# Mutating a minibinder against an AraC family transcriptional regulator from Clostridia

Target sequence: MTQYFSQQTELIKEIHQQLTEHLDQRFTIAELSKQYLINTSTLKEIFKAVYGQPIATYMKEFRVRQAMKLLRETDASIADIANQVGYETQGKFSKAFKDVVQVLPTEYRKMQH

Starting binder: KERELRELKEYAKNKASVAAYNLAKKINKNLGGGFKITDDVVEDILEEIFKIIDKIYKKQLKKIKQQ

Backbone model:
Amino acid sequence: MTQYFSQQTELIKEIHQQLTEHLDQRFTIAELSKQYLINTSTLKEIFKAVYGQPIATYMKEFRVRQAMKLLRETDASIADIANQVGYETQGKFSKAFKDVVQVLPTEYRKMQH
Amino acid sequence: KERELRELKEYAKNKASVAAYNLAKKINKNLGGGFKITDDVVEDILEEIFKIIDKIYKKQLKKIKQQ
Repeated sequence: MTQYFSQQTELIKEIHQQLTEHLDQRFTIAELSKQYLINTSTLKEIFKAVYGQPIATYMKEFRVRQAMKLLRETDASIADIANQVGYETQGKFSKAFKDVVQVLPTEYRKMQH
Repeated sequence: KERELRELKEYAKNKASVAAYNLAKKINKNLGGGFKITDDVVEDILEEIFKIIDKIYKKQLKKIKQQ
């Protein structure tokens, strides 16, 4: 890997850490681009190269997987879990969860008991 | 019974949420992009559906507490 790619890889790992450690927050590509002084096209390209998926798709799956953990480990309401993993509404969360897991959040929780 | 009723309420909201978004997606594809039901419209519909579900839940909860 060239020195250029090595530096970009470390930067994108910092971005990934920020995104995954603050799931209850949403960061736009424009905001991340400004914060890390990297243009939006380069950010998207390097993130996909390092993590294998576009940033939005990756984060959707990551949030849903974290929600699965919360559904297994807590009695928190579906609305509370949605908020904790960064969805503004239960509706958007339930749809995203079904798209990724193929069952409803409530169905997934019931399967674990 | 109260726990089961609460679980049923949450199930109903989850089911309605997925159904509303799937219907909007289907309609938008069938119209060829000239007429679009946005996420904001879907959320407005769900807000009303959730109010109805909550009303049913409260009514049923009152019946359980009167037993």

All structures and outcomes here are computed, with each mutation judged by a predicted interface score and nothing measured in a lab.

## 1. Tyr11Phe+Leu46Gln

This mutant is far inferior to the starting binder by the score. Tyr11, in the binder's first helix, originally rests against target Leu104, Thr106 and Glu107, while Leu46, in the second, grazes target Gly91. With a hydroxyl removed and a hydrophobic side chain made polar, the binder cannot be placed reliably. Either mutation could be responsible.

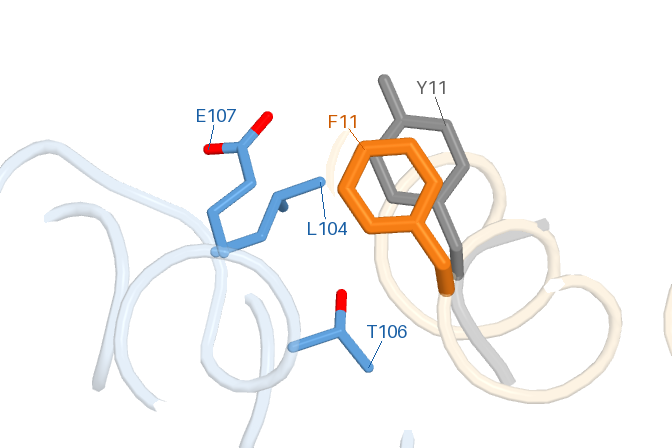
Tyr11Phe laid onto the earlier design's pose near target Leu104, Thr106 and Glu107, with the old side chain gray, the new one orange and target residues blue. The close-ups each come from a single predicted structure, whose polar contacts are dashed; the text counts only contacts that most of the models share.

## 2. Lys25Glu

Lys25Glu is predicted to bind more tightly and becomes the baseline. The lysine, in the binder's first helix, has no lasting contact with the target, whereas glutamate forms a salt bridge with target Lys95. Pairing opposite charges is the likely source of the gain.

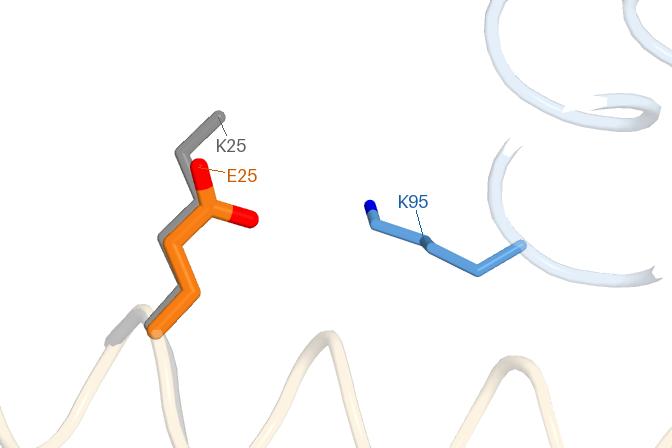
Lys25Glu with target Lys95.

## 3. Tyr21Glu+Glu25Trp

Predicted binding is much weaker for this pair, and no dependable pose emerges. In the baseline, binder Tyr21 lies against target Gly91, Lys92 and Lys95. Glutamate lacks its broad ring, and tryptophan at 25 cannot form the salt bridge to Lys95. Both losses may matter.

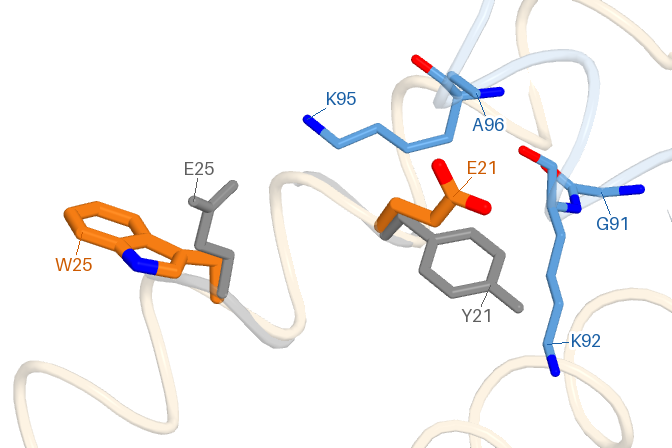
Tyr21Glu+Glu25Trp laid onto the earlier design's pose, with target Gly91, Lys92, Lys95 and Ala96.

## 4. Glu10Asp+Glu43Asp

By the score, this mutant is inferior to the baseline, and its placement is uncertain. Binder Glu10 brushes target Ser77, Ile78 and Thr106, and binder Glu43 hydrogen-bonds to target Thr89. Aspartate keeps the charge but is one carbon shorter, so reach may matter at one or both positions.

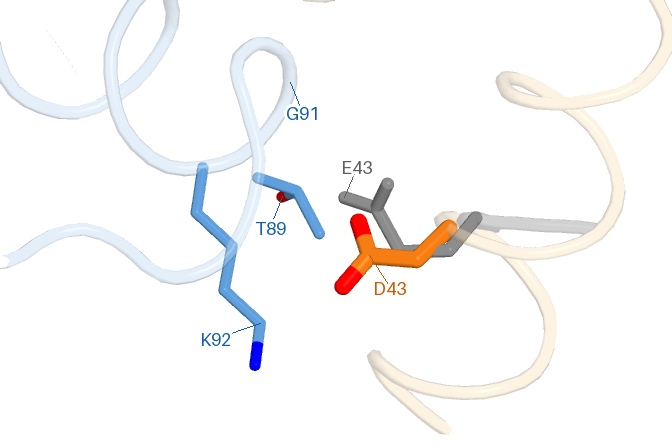
Glu43Asp with target Thr89, Gly91 and Lys92.

## 5. Asn14Glu

Asn14Glu is far superior by the score and is carried forward. The asparagine, in the binder's first helix, hydrogen-bonds to target Ser94 and Thr106, including the latter's backbone, and touches Leu104 and Pro105. Glutamate keeps these contacts, except that it now simply rests against Ser94. Its charged carboxylate plausibly accepts stronger hydrogen bonds from Thr106.

Nearby, binder Glu10 gains a hydrogen bond to target Gln90 and contact with Ile78, while binder Val18 loses contact with target Ser94 and Leu104.

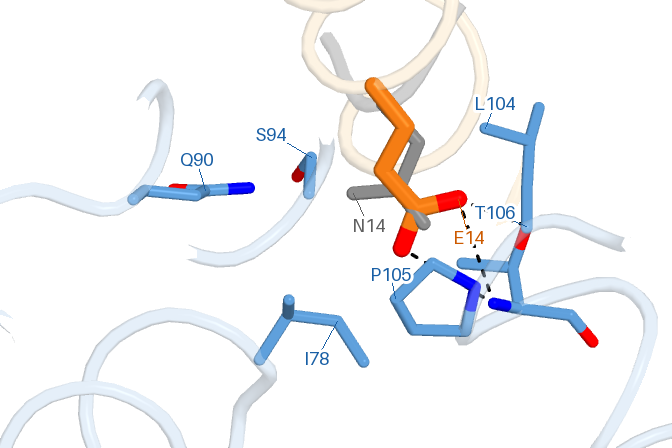
Asn14Glu with target Ile78, Gln90, Ser94, Leu104, Pro105 and Thr106.

## 6. Val41Ile

The score is essentially unchanged, so the baseline keeps valine. Neither side chain at this position in the binder's second helix engages the target consistently, which may be why an extra carbon matters little.

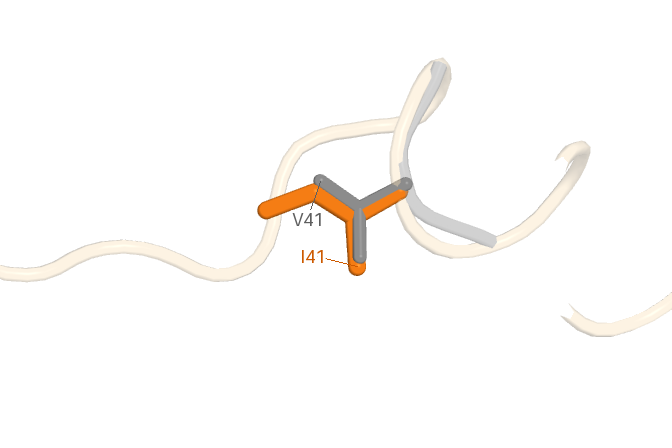
Val41Ile, with no target residue close enough to draw.

## 7. Glu14Leu

With leucine at binder position 14, predicted binding is far weaker and the complex has no reliable arrangement. Leucine cannot reproduce glutamate's hydrogen bonds to target Thr106. The neighbouring target Leu104 and Pro105 are nonpolar, but that apparently does not compensate.

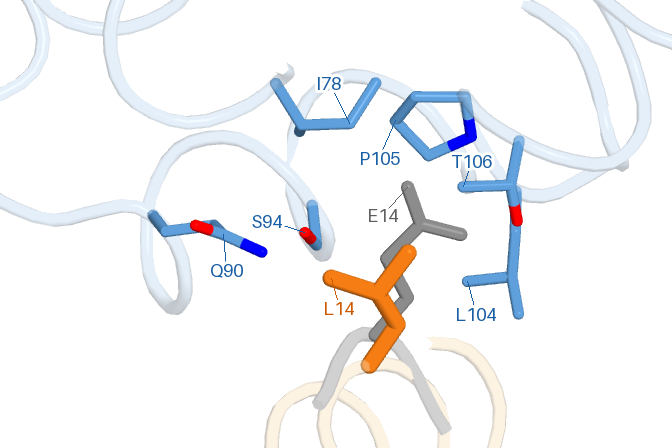
Glu14Leu with target Ile78, Gln90, Ser94, Leu104, Pro105 and Thr106.

## 8. Lys58Arg

This mutant scores about level with the baseline and is not kept. The mutation preserves a positive charge in the binder's second helix, where neither residue makes a persistent target contact.

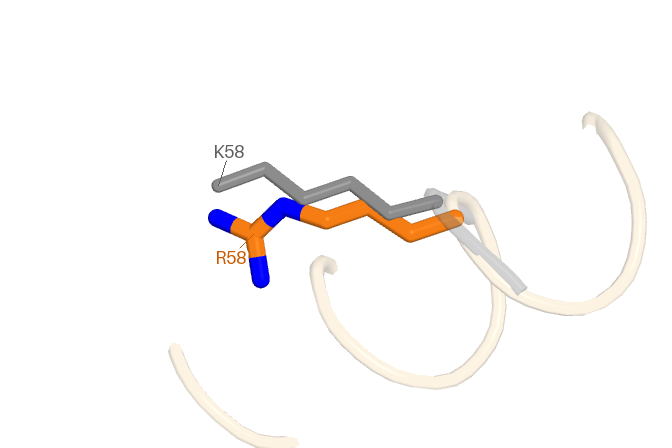
Lys58Arg, with no target residue within drawing range.

## 9. Glu14Phe

Glu14Phe is predicted to bind much more weakly, with no trustworthy pose. The bulky ring offers target Thr106 no counterpart to glutamate's hydrogen bonds. Taken together, Asn, Glu, Leu and Phe suggest that binder position 14 needs a hydrogen-bond acceptor, preferably a charged one.

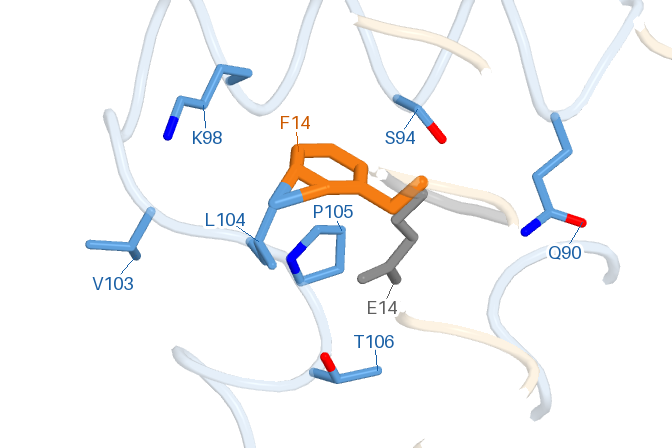
Glu14Phe with target Gln90, Ser94, Lys98, Val103, Leu104, Pro105 and Thr106.

## 10. Leu46Val

By the score, Leu46Val is far inferior. Binder Leu46 only skims target Gly91, and valine loses that touch, while binder Glu43 gains contact with target Lys92. These small changes do not explain so large a drop. Leucine may support the binder's own helical packing, which shorter, β-branched valine could disturb.

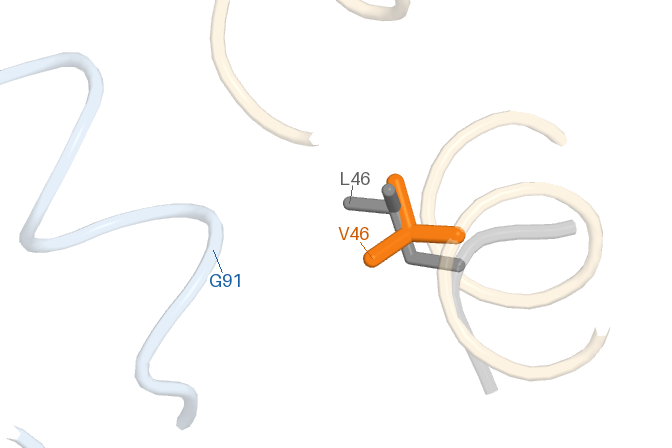
Leu46Val with target Gly91.

## 11. Tyr21Gln

The prediction for Tyr21Gln is much weaker binding. Glutamine hydrogen-bonds to the backbone of target Gly91 and still touches Lys95, but it loses the ring's packing against Gly91 and Lys92. Binder Glu10 also loses its bond to target Gln90. A broad ring seems to suit the exposed glycine and the lysines' carbon chains better than an added hydrogen bond, which also fits the result for Tyr21Glu+Glu25Trp.

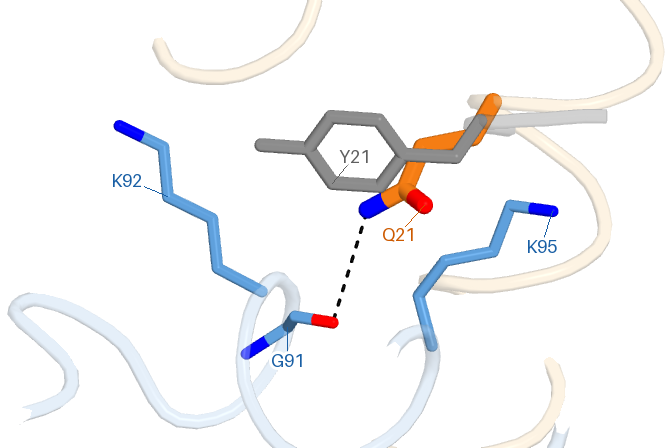
Tyr21Gln with target Gly91, Lys92 and Lys95.

## 12. Val18Gln

This mutant falls far below the baseline by the score. Val18, in the binder's first helix, leans on target Lys98, and glutamine keeps that contact and adds a hydrogen bond.

Elsewhere, binder Glu10 trades its bond to target Gln90 for one to the Ile78 backbone and contact with Ser77, and binder Glu43 meets target Lys92. Binder Glu14 and Ser17 lose their packing against target Ser94 and Gly91, respectively. The longer, polar side chain may unsettle how the helix sits.

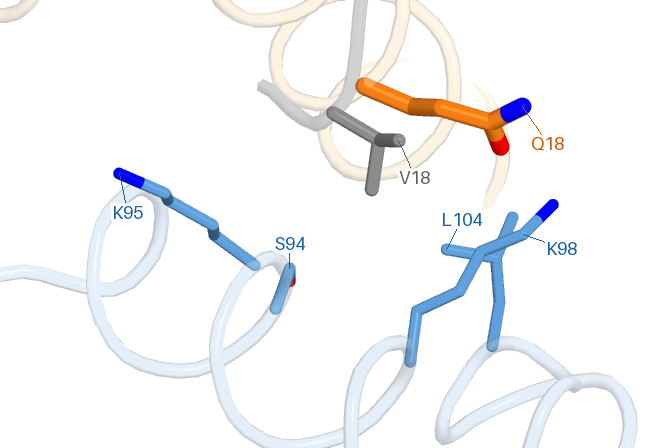
Val18Gln with target Ser94, Lys95, Lys98 and Leu104.

## 13. Tyr11Gln

Tyr11Gln is expected to bind more weakly than the baseline. The binder's tyrosine sits against target Leu104 and Glu107, whereas glutamine makes only glancing contact with those residues and Thr106. Lost packing surface is a plausible cause.

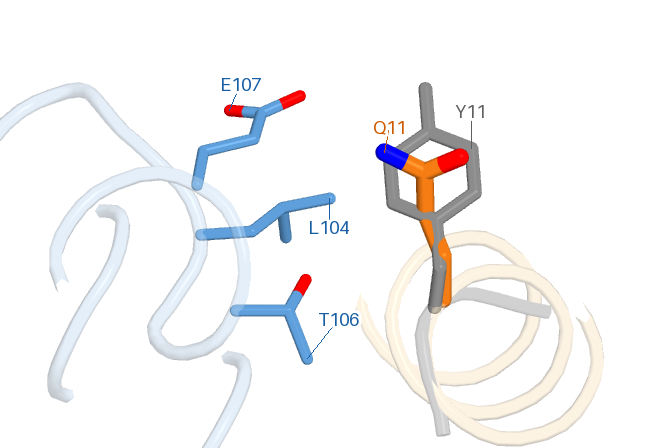
Tyr11Gln with target Leu104, Thr106 and Glu107.

## 14. Phe35Asp+Ile37Val

The double mutant is superior by the score and becomes the baseline. Both positions lie in the binder's loop and have no sustained target contact before or after. Binder Glu10 loses its packing against target Ile78, so the contacts do not explain the gain. An effect on loop shape is possible, but neither mutation can be credited alone.

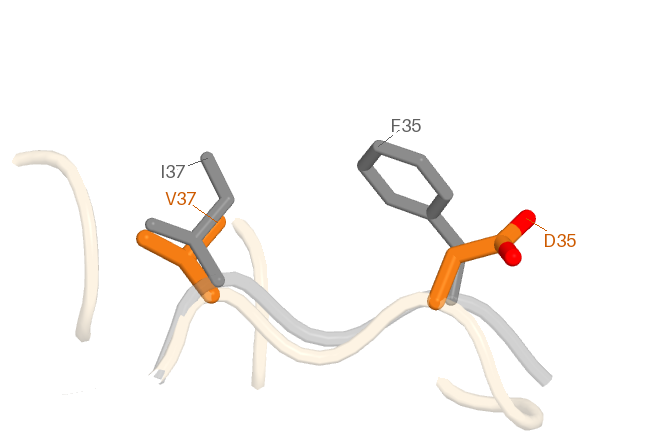
Phe35Asp+Ile37Val, with no target residue near enough to show.

## 15. Val18Thr

Predicted binding weakens greatly with Val18Thr. Threonine still touches target Lys98, and binder Glu10 regains contact with target Ile78, so the contacts give no clear cause. Threonine has nearly valine's shape, with a hydroxyl replacing a methyl. Alongside Val18Gln, this suggests that polarity itself is unwelcome at binder position 18.

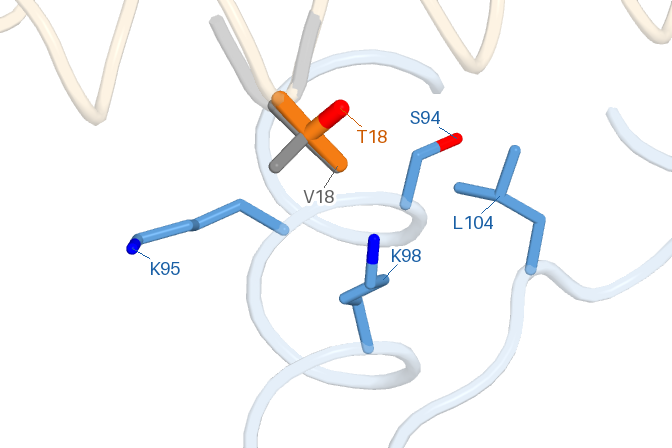
Val18Thr with target Ser94, Lys95, Lys98 and Leu104.

## 16. Lys15Val

The score hardly moves, and the baseline stands. Lys15, in the binder's first helix, lies against target Leu104, which valine only just reaches. That contact appears to contribute little.

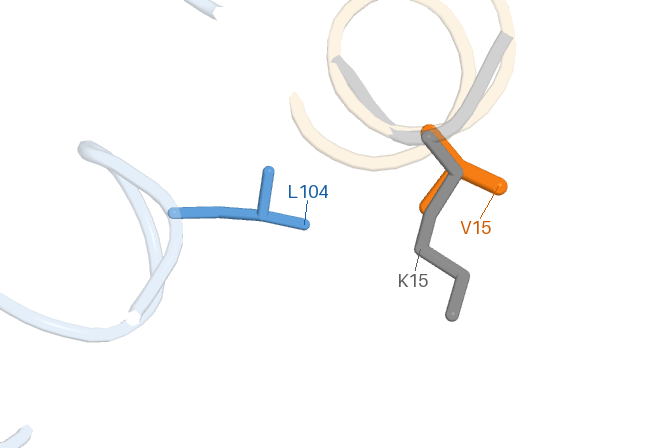
Lys15Val with target Leu104.

## What the predictions favor

The best design carries Asn14Glu+Lys25Glu+Phe35Asp+Ile37Val. It is far superior to the starting binder by the score, and its interface is predicted with confidence.

Final binder: KERELRELKEYAKEKASVAAYNLAEKINKNLGGGDKVTDDVVEDILEEIFKIIDKIYKKQLKKIKQQ

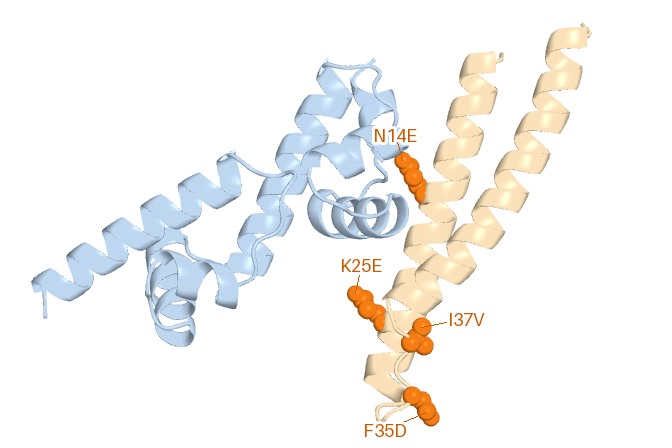
The final complex, with the target pale blue, the binder pale orange and side chains that differ from the start as orange spheres.

The binder's first helix carries most of the interface. The predictions favor glutamate at binder position 14, hydrogen-bonding to target Thr106, and at 25, pairing with target Lys95 despite the like charge of target Asp99 nearby. They favor tyrosine at 21 over the target's Gly91, Lys92 and Lys95, tyrosine at 11 against its Leu104 and Glu107, and a small nonpolar side chain at 18 beside its Lys98.

Binder Glu10, Asn22 and Glu43 add hydrogen bonds to target Gln90, Lys95 and Thr89, respectively, and binder Ser17 and Asp39 touch target Gly91 and Lys92, though none of these is mutated alone. Leucine is favored at binder position 46 despite its faint contact, while 15, 41 and 58 each tolerate the one substitution tried.

The predictions argue against hydrophobic residues at binder position 14, polar ones at 18, giving up the rings at 11 and 21, valine at 46, and shortening both glutamates at 10 and 43.